# A nanobody against a DUF503 domain-containing protein

Target, a DUF503 domain-containing protein from Peptococcus: MTLFYLELQGTLPMAESLKEKRMPLESLKASLKRHYNVSVLEVGDRDKWQVALIGIAGLAGSDAQADRSMDDIINHADLNWPGDIRVQDRIFLL

Starting nanobody, numbered sequentially along the chain: QVQLQESGGGLVAAGGSLRLSCAASGNISSAKVVGWYRQAPGKERELVASITRGDITYYADSVKGRFTISRDNAKNTVYLAMASLKPEDTAVYYCAAVYRKPGATPYSSSGVETYWGQGTQVTVSS

Computed backbone of the complex, before any changes:
Amino acid sequence: MTLFYLELQGTLPMAESLKEKRMPLESLKASLKRHYNVSVLEVGDRDKWQVALIGIAGLAGSDAQADRSMDDIINHADLNWPGDIRVQDRIFLL
Amino acid sequence: QVQLQESGGGLVAAGGSLRLSCAASGNISSAKVVGWYRQAPGKERELVASITRGDITYYADSVKGRFTISRDNAKNTVYLAMASLKPEDTAVYYCAAVYRKPGATPYSSSGVETYWGQGTQVTVSS
Repeated sequence: MTLFYLELQGTLPMAESLKEKRMPLESLKASLKRHYNVSVLEVGDRDKWQVALIGIAGLAGSDAQADRSMDDIINHADLNWPGDIRVQDRIFLL
Repeated sequence: QVQLQESGGGLVAAGGSLRLSCAASGNISSAKVVGWYRQAPGKERELVASITRGDITYYADSVKGRFTISRDNAKNTVYLAMASLKPEDTAVYYCAAVYRKPGATPYSSSGVETYWGQGTQVTVSS
């Protein structure tokens, strides 16, 4: 059993208000929770509209499964985020 | 370098319809997001609609149910279908596209570039 933590920075070059940040952020959180067995929170930069810092935690049956899950989550976020996605941290929390 | 050209603007009566086009010189299917903004005189520019590479769409509350964004990768073009137009929709409409810089990945020192069109006027008469 592996506990993992993934931290992503999502930029929002098209956002011109905090409201325009909230829409894609809530959409991504919902889609991640729906497709993956994870908890998702904004963990920093809450007062900035052009960047979101997103923390994602989950469980996997092994380190190998955790790595695959994190890769899938990163690809999902990258495909569906209206801006750049950057991996800030990916770690095992055991 | 990507160039964007809007077309399809004009004068239309209230309740009417228009379709805006945004033709890209670069491969539009690789854009992270393509969107439409509008700016009326004396007002701040606002995001109207956008579509991600994964086909997730976003709409401003003021246009939901009346406007539809779509992408035609074969024609390298993004469209904004506007129905049930109101005088409040009068604005200059701008296309914008966000591309990942060449060689960038989520793991690298990366970034995006945003490209803007010159705008097309939409005027909705009473």

All structures and outcomes here were computed, not measured, and every verdict on binding rests on a score for the predicted interface.

## Ser30 to Arg

The nanobody's Ser30, in CDR1, had no stable contact with the target. With Arg there, the design was level by the score with the starting sequence, which remained the incumbent. The longer side chain found no lasting partner either, which probably explains the tie.

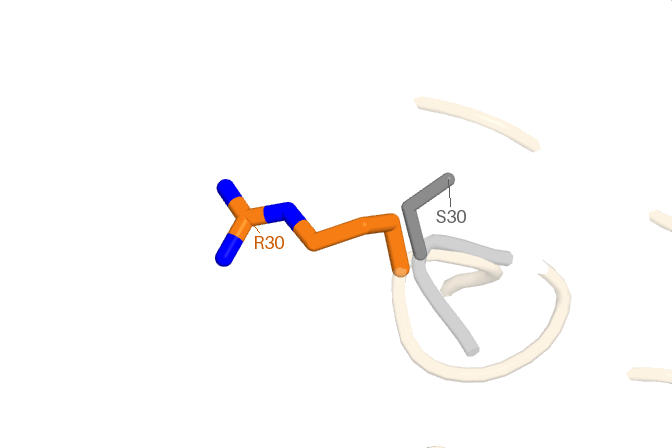
Ser30 to Arg, with the old side chain gray and the new one orange; target residues, blue in the close-ups, are too distant to appear here. Dashes in these pictures mark polar contacts in a single prediction; the description keeps to bonds found in a majority of the models.

## Val98 to Pro

Val98, in CDR3, rested against the target's loop residues Pro13 and Met14. The Pro variant was greatly inferior by the score, and no reliable complex was predicted. Proline lacks a backbone NH and restricts the chain, so it may have distorted the base of CDR3.

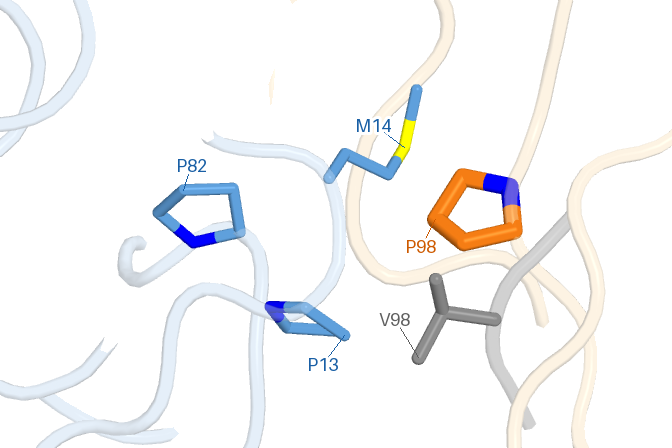
Val98 to Pro, beside the target's Pro13, Met14 and Pro82.

## Arg53 to Glu

In CDR2, Arg53 lay against the target's helical Leu79. Glu proved far superior by the score, and this design became the incumbent.

Glu53 kept the packing and added a backbone hydrogen bond with Leu79, while the nanobody's Thr52 gained a hydrogen bond to the target's Asn80. Its Tyr37 lost a bond to the target's Met14, and its Tyr107 lost contact with the target's Asp71 and Ile74. CDR2 may have seated better, but Glu formed no salt bridge, and the contacts only partly explain the gain.

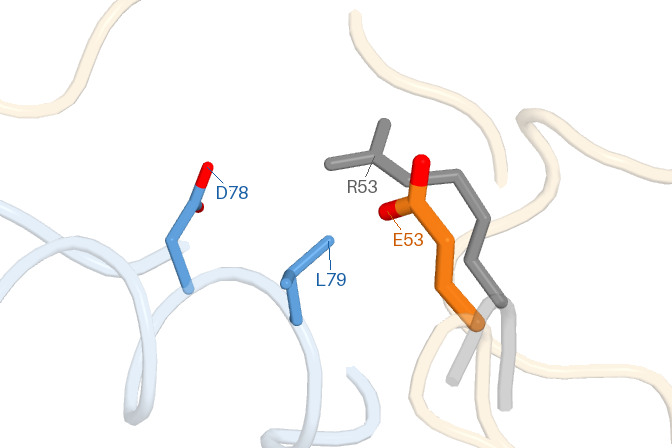
Arg53 to Glu, near the target's Asp78 and Leu79.

## Arg100 to Val

Arg100, in CDR3, formed a salt bridge with the target's Asp78. Replacing it with Val left the design far inferior by the score, with no dependable placement on the target. A short hydrocarbon side chain cannot pair with a carboxylate, so the missing charge and reach were the likely cause.

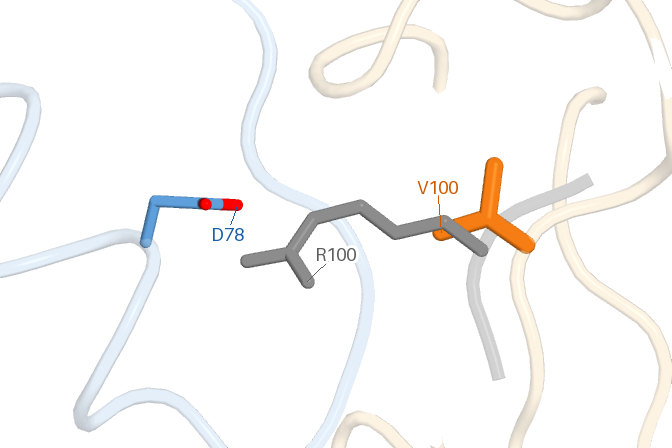
Arg100 to Val, with the target's Asp78.

## Glu53 to Tyr

The incumbent's Glu53 packed against the target's Leu79 and shared a backbone hydrogen bond with it. By the score, Tyr was much inferior.

The packing survived, but the bond did not. The nanobody's Gly54 also traded its bond with Leu79 for one to the target's Asn80, and its Lys32 stopped packing against the target's Gly83. Since Arg had also trailed Glu, larger side chains may sit poorly here.

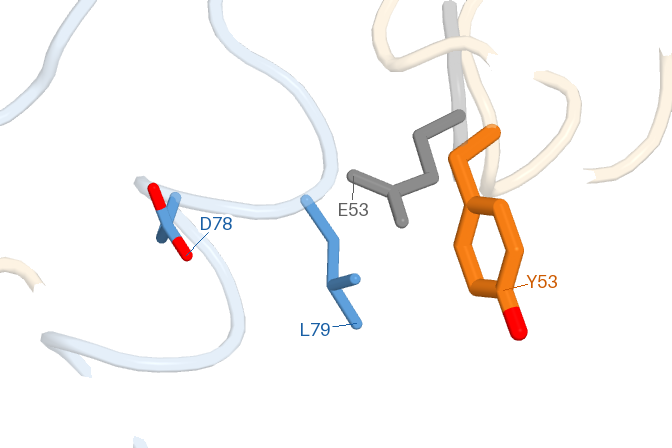
Glu53 to Tyr, near the target's Asp78 and Leu79.

## Gly111 to Ser

Gly111, in CDR3, only grazed the target's Asp84. The Ser variant was far inferior by the score.

Ser added no real contact. The nanobody's Pro106 lost its packing against the target's Ile74, Asp78 and Ile85, although its Tyr107 picked up the target's Ile74 and Asn75. Even a small side chain apparently shifted the loop.

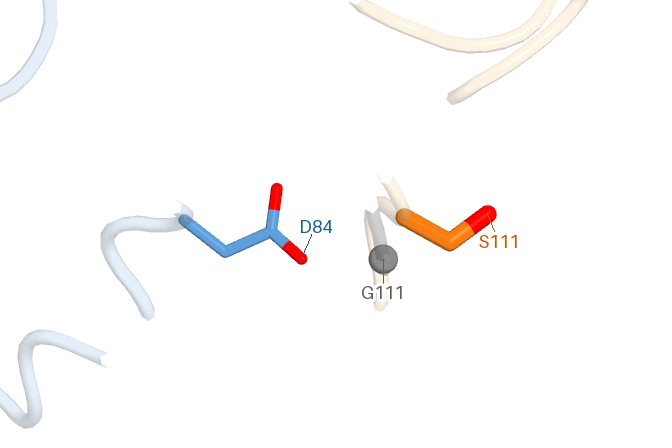
Gly111 to Ser, beside the target's Asp84.

## Gly111 to Leu

This trial put Leu in place of the same glycine, at the fringe of the target's Asp84. The result was again markedly inferior by the score. Leu merely brushed Asp84, and the contacts offered no explanation. That both a small polar and a large nonpolar residue fared badly suggests the loop needs a backbone shape that glycine adopts most easily.

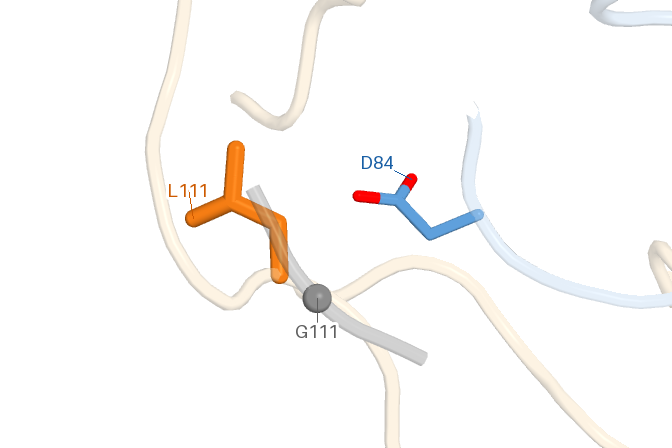
Gly111 to Leu, beside the target's Asp84.

## Arg100 to Asn

Here Asn replaced the CDR3 arginine that paired with the target's Asp78. The score rated the change inferior.

Asn100 made only glancing contact with the target's Asp84, and the nanobody's Lys32 lost its hydrogen bond to the backbone of the target's Gly83. A polar amide seemed less disruptive than Val, but neither supplied a long, positive side chain.

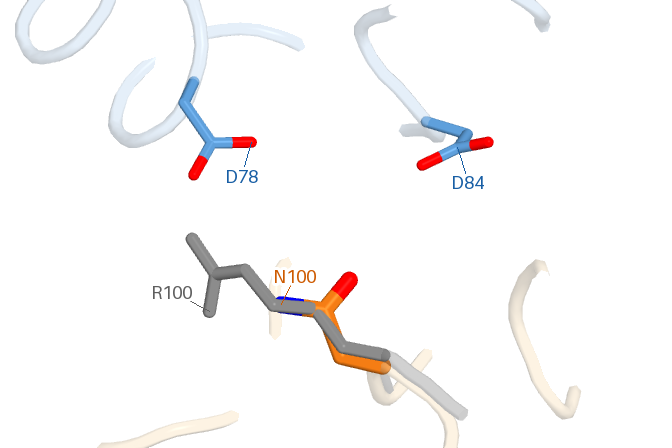
Arg100 to Asn, with the target's Asp78 and Asp84.

## Pro106 to Val

Pro106, in CDR3, packed against the target's Ile74, Asp78 and Ile85 and made a backbone hydrogen bond with its strand residue Val87. Val was about equal by the score, so the incumbent stayed.

Val106 preserved all of this and also packed against Val87. The nanobody's Leu47 and Tyr58 gained contacts with the target's Glu20 and Pro24, respectively, while its Glu53 lost the bond to the target's Leu79. Either compact nonpolar side chain seemed able to fill this site.

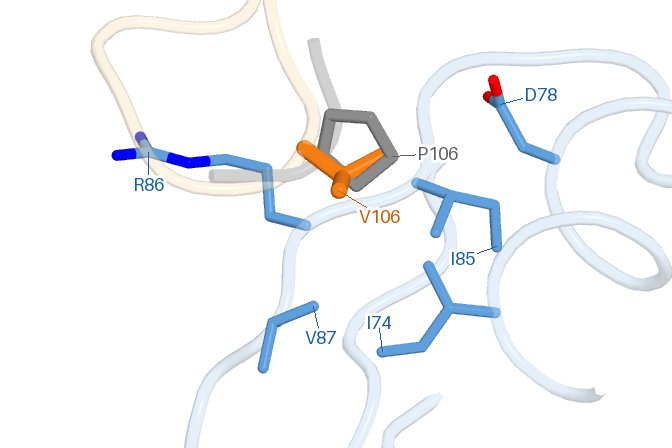
Pro106 to Val, among the target's Ile74, Asp78, Ile85, Arg86 and Val87.

## Val112 to Leu

Val112, in CDR3, leaned on the target's Asp84. Leu made the design greatly inferior by the score, and the prediction settled on no trustworthy arrangement. Leu is longer and branches farther from the backbone, so it may have crowded the site or changed the loop's shape.

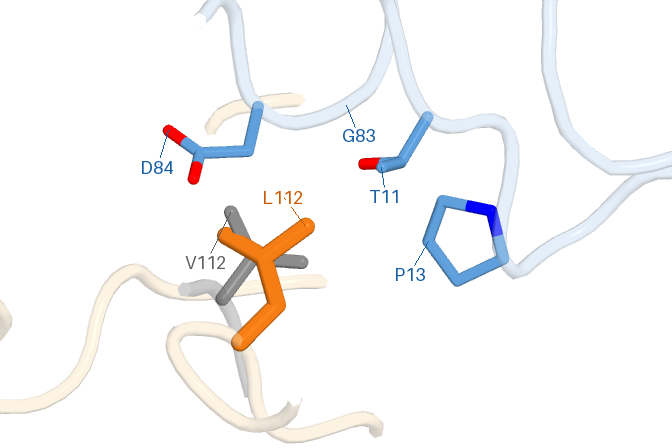
Val112 to Leu, near the target's Thr11, Pro13, Gly83 and Asp84.

## Val112 to Arg

The same valine, packed against the target's Asp84, was changed to Arg. This variant too was far inferior by the score and could not be placed with confidence. Although Arg could in principle pair with aspartate, the two results together suggest that size and shape mattered more than charge here.

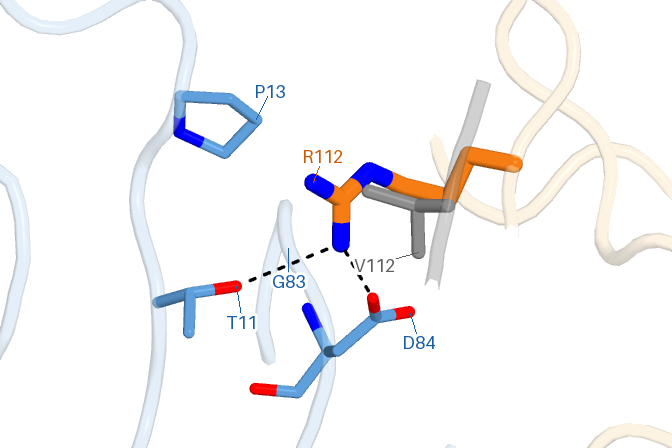
Val112 to Arg, near the target's Thr11, Pro13, Gly83 and Asp84.

## Tyr58 to Phe

In the incumbent, Tyr58 of CDR2 touched only the target's helical Met23. Phe was superior by the score and was carried forward alongside Glu53.

The ring now packed against the target's Met23, Pro24, Ser27 and Pro82. In the framework, Leu47 regained a hydrogen bond and packing with the target's Glu20, and Asp61 regained a salt bridge with the target's Lys19. The nanobody's Thr52 and Glu53 lost their hydrogen bonds to the target's Asn80 and Leu79. Removing the hydroxyl probably let the ring settle into a largely nonpolar patch.

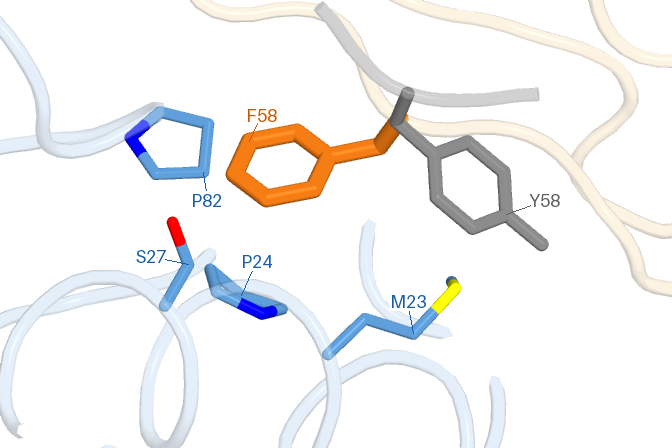
Tyr58 to Phe, against the target's Met23, Pro24, Ser27 and Pro82.

## Thr52 to Val

Thr52, in CDR2, packed against the target's Asn80. With Val, the design was much inferior by the score and yielded no convincing complex. The two residues are nearly the same shape, which points to the hydroxyl. It made no steady hydrogen bond to the target in this incumbent, but may have supported CDR2 or suited the polar surroundings.

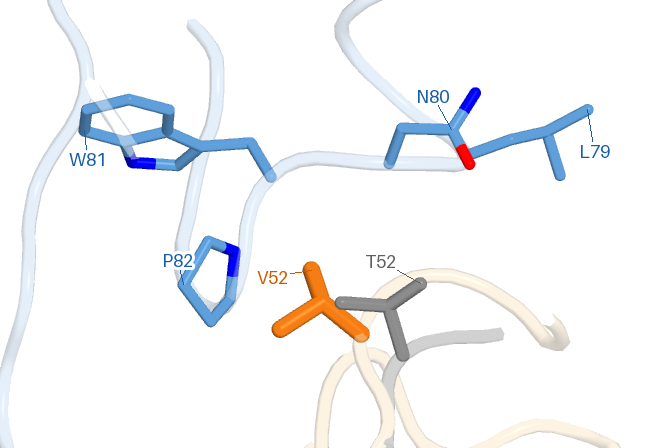
Thr52 to Val, overlaid on the earlier design's pose, with the target's Leu79, Asn80, Trp81 and Pro82.

## Thr105 to Asp

Thr105, in CDR3, had no persistent partner on the target. The Asp variant was inferior by the score. Asp105 just skimmed the target's Ile85, and the nanobody's Tyr107 regained a hydrogen bond to the target's Asp71. These contacts did not explain the decline, though added negative charge may be unwelcome on a loop facing several aspartates.

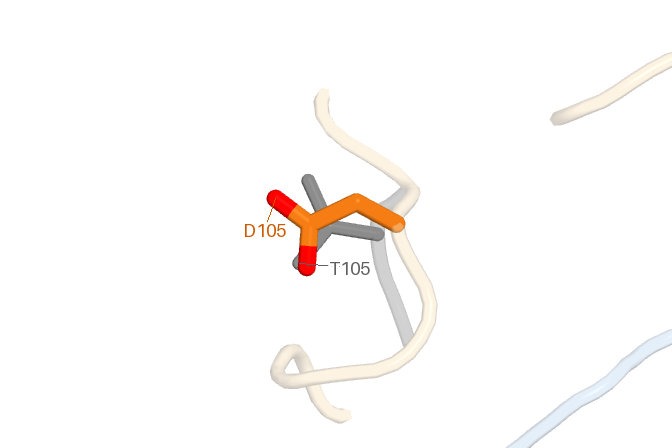
Thr105 to Asp, with no target residue near enough to be drawn.

## Pro106 to Gly

Pro106 still sat on the target's Ile74, Asp78 and Ile85 and bonded through its backbone to the target's Val87. Changing it to Gly gave a design far inferior by the score.

Gly106 held no stable contact, and the nanobody's Tyr107 came away from the target's Val87 and Arg90. Because Val had been tolerated, the loop probably needed a side chain to anchor it, and not the proline ring specifically.

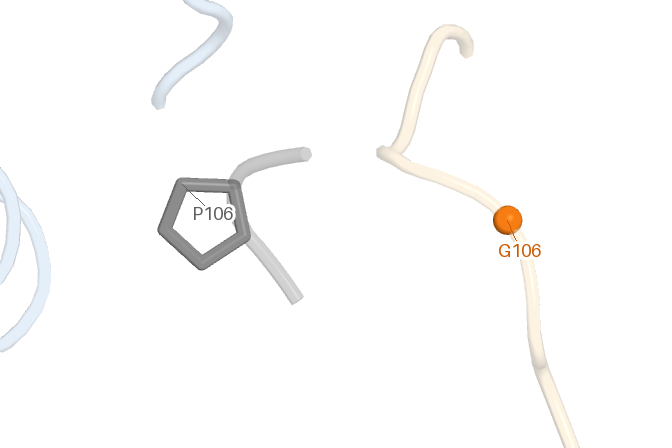
Pro106 to Gly, with the old binder overlaid on the new pose and no target residue near enough to be drawn.

## Lys32 to Gln

Lys32, in CDR1, formed a salt bridge with the target's Asp78, hydrogen-bonded to the backbones of the target's Asp78 and Gly83, and packed against Gly83. By the score, Gln was greatly inferior, and no reliable binding mode emerged. Being shorter and neutral, it probably could not replace an ammonium group that engaged a carboxylate and backbone carbonyls together.

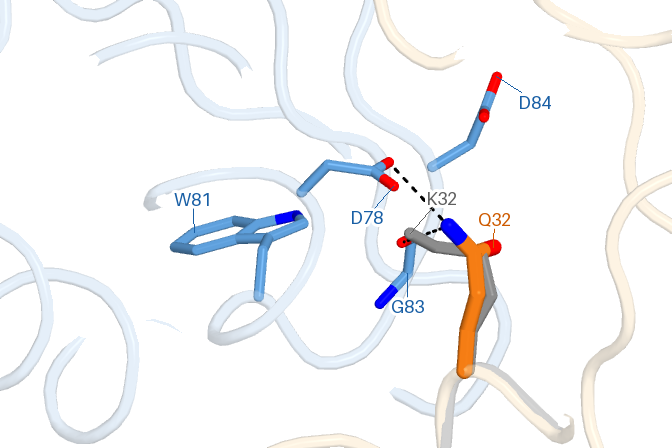
Lys32 to Gln, near the target's Asp78, Trp81, Gly83 and Asp84.

## The final design

The best design carried two changes, Arg53 to Glu and Tyr58 to Phe. It was far superior to the start by the score, and its interface was predicted with confidence.

Final sequence: QVQLQESGGGLVAAGGSLRLSCAASGNISSAKVVGWYRQAPGKERELVASITEGDITFYADSVKGRFTISRDNAKNTVYLAMASLKPEDTAVYYCAAVYRKPGATPYSSSGVETYWGQGTQVTVSS

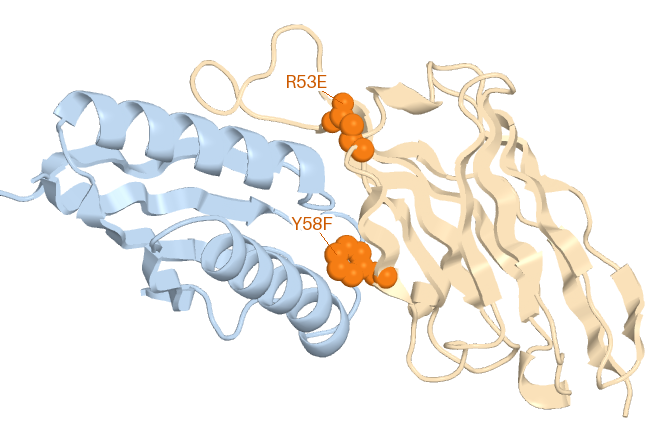
The whole final complex, with the target pale blue, the nanobody pale orange, and the changed side chains, Glu53 and Phe58, as orange spheres.

## What the target wants from a binder

The predictions favored long, positive side chains at the target's Asp78, supplied by the nanobody's Lys32 and Arg100. They also favored nonpolar packing: Phe58 on the target's Met23, Pro24 and Pro82, Val98 on its Pro13 and Met14, and Pro or Val at 106 on its Ile74 and Ile85. Beside the target's Leu79 and Asn80, Thr52 and Glu53 did best among the residues tried. Framework salt bridges, from Arg45 to the target's Glu16 and from Asp61 to its Lys19, were also modelled but never tested by substitution.

The predictions argued against neutralizing the nanobody's positions 32 or 100, removing the hydroxyl at 52, or placing Arg or Tyr at 53. In CDR3, they disfavored Pro at 98, Asp at 105 and Gly at 106. Near the target's Asp84, they favored keeping Gly111 and Val112, where every larger residue tried was predicted to weaken binding greatly.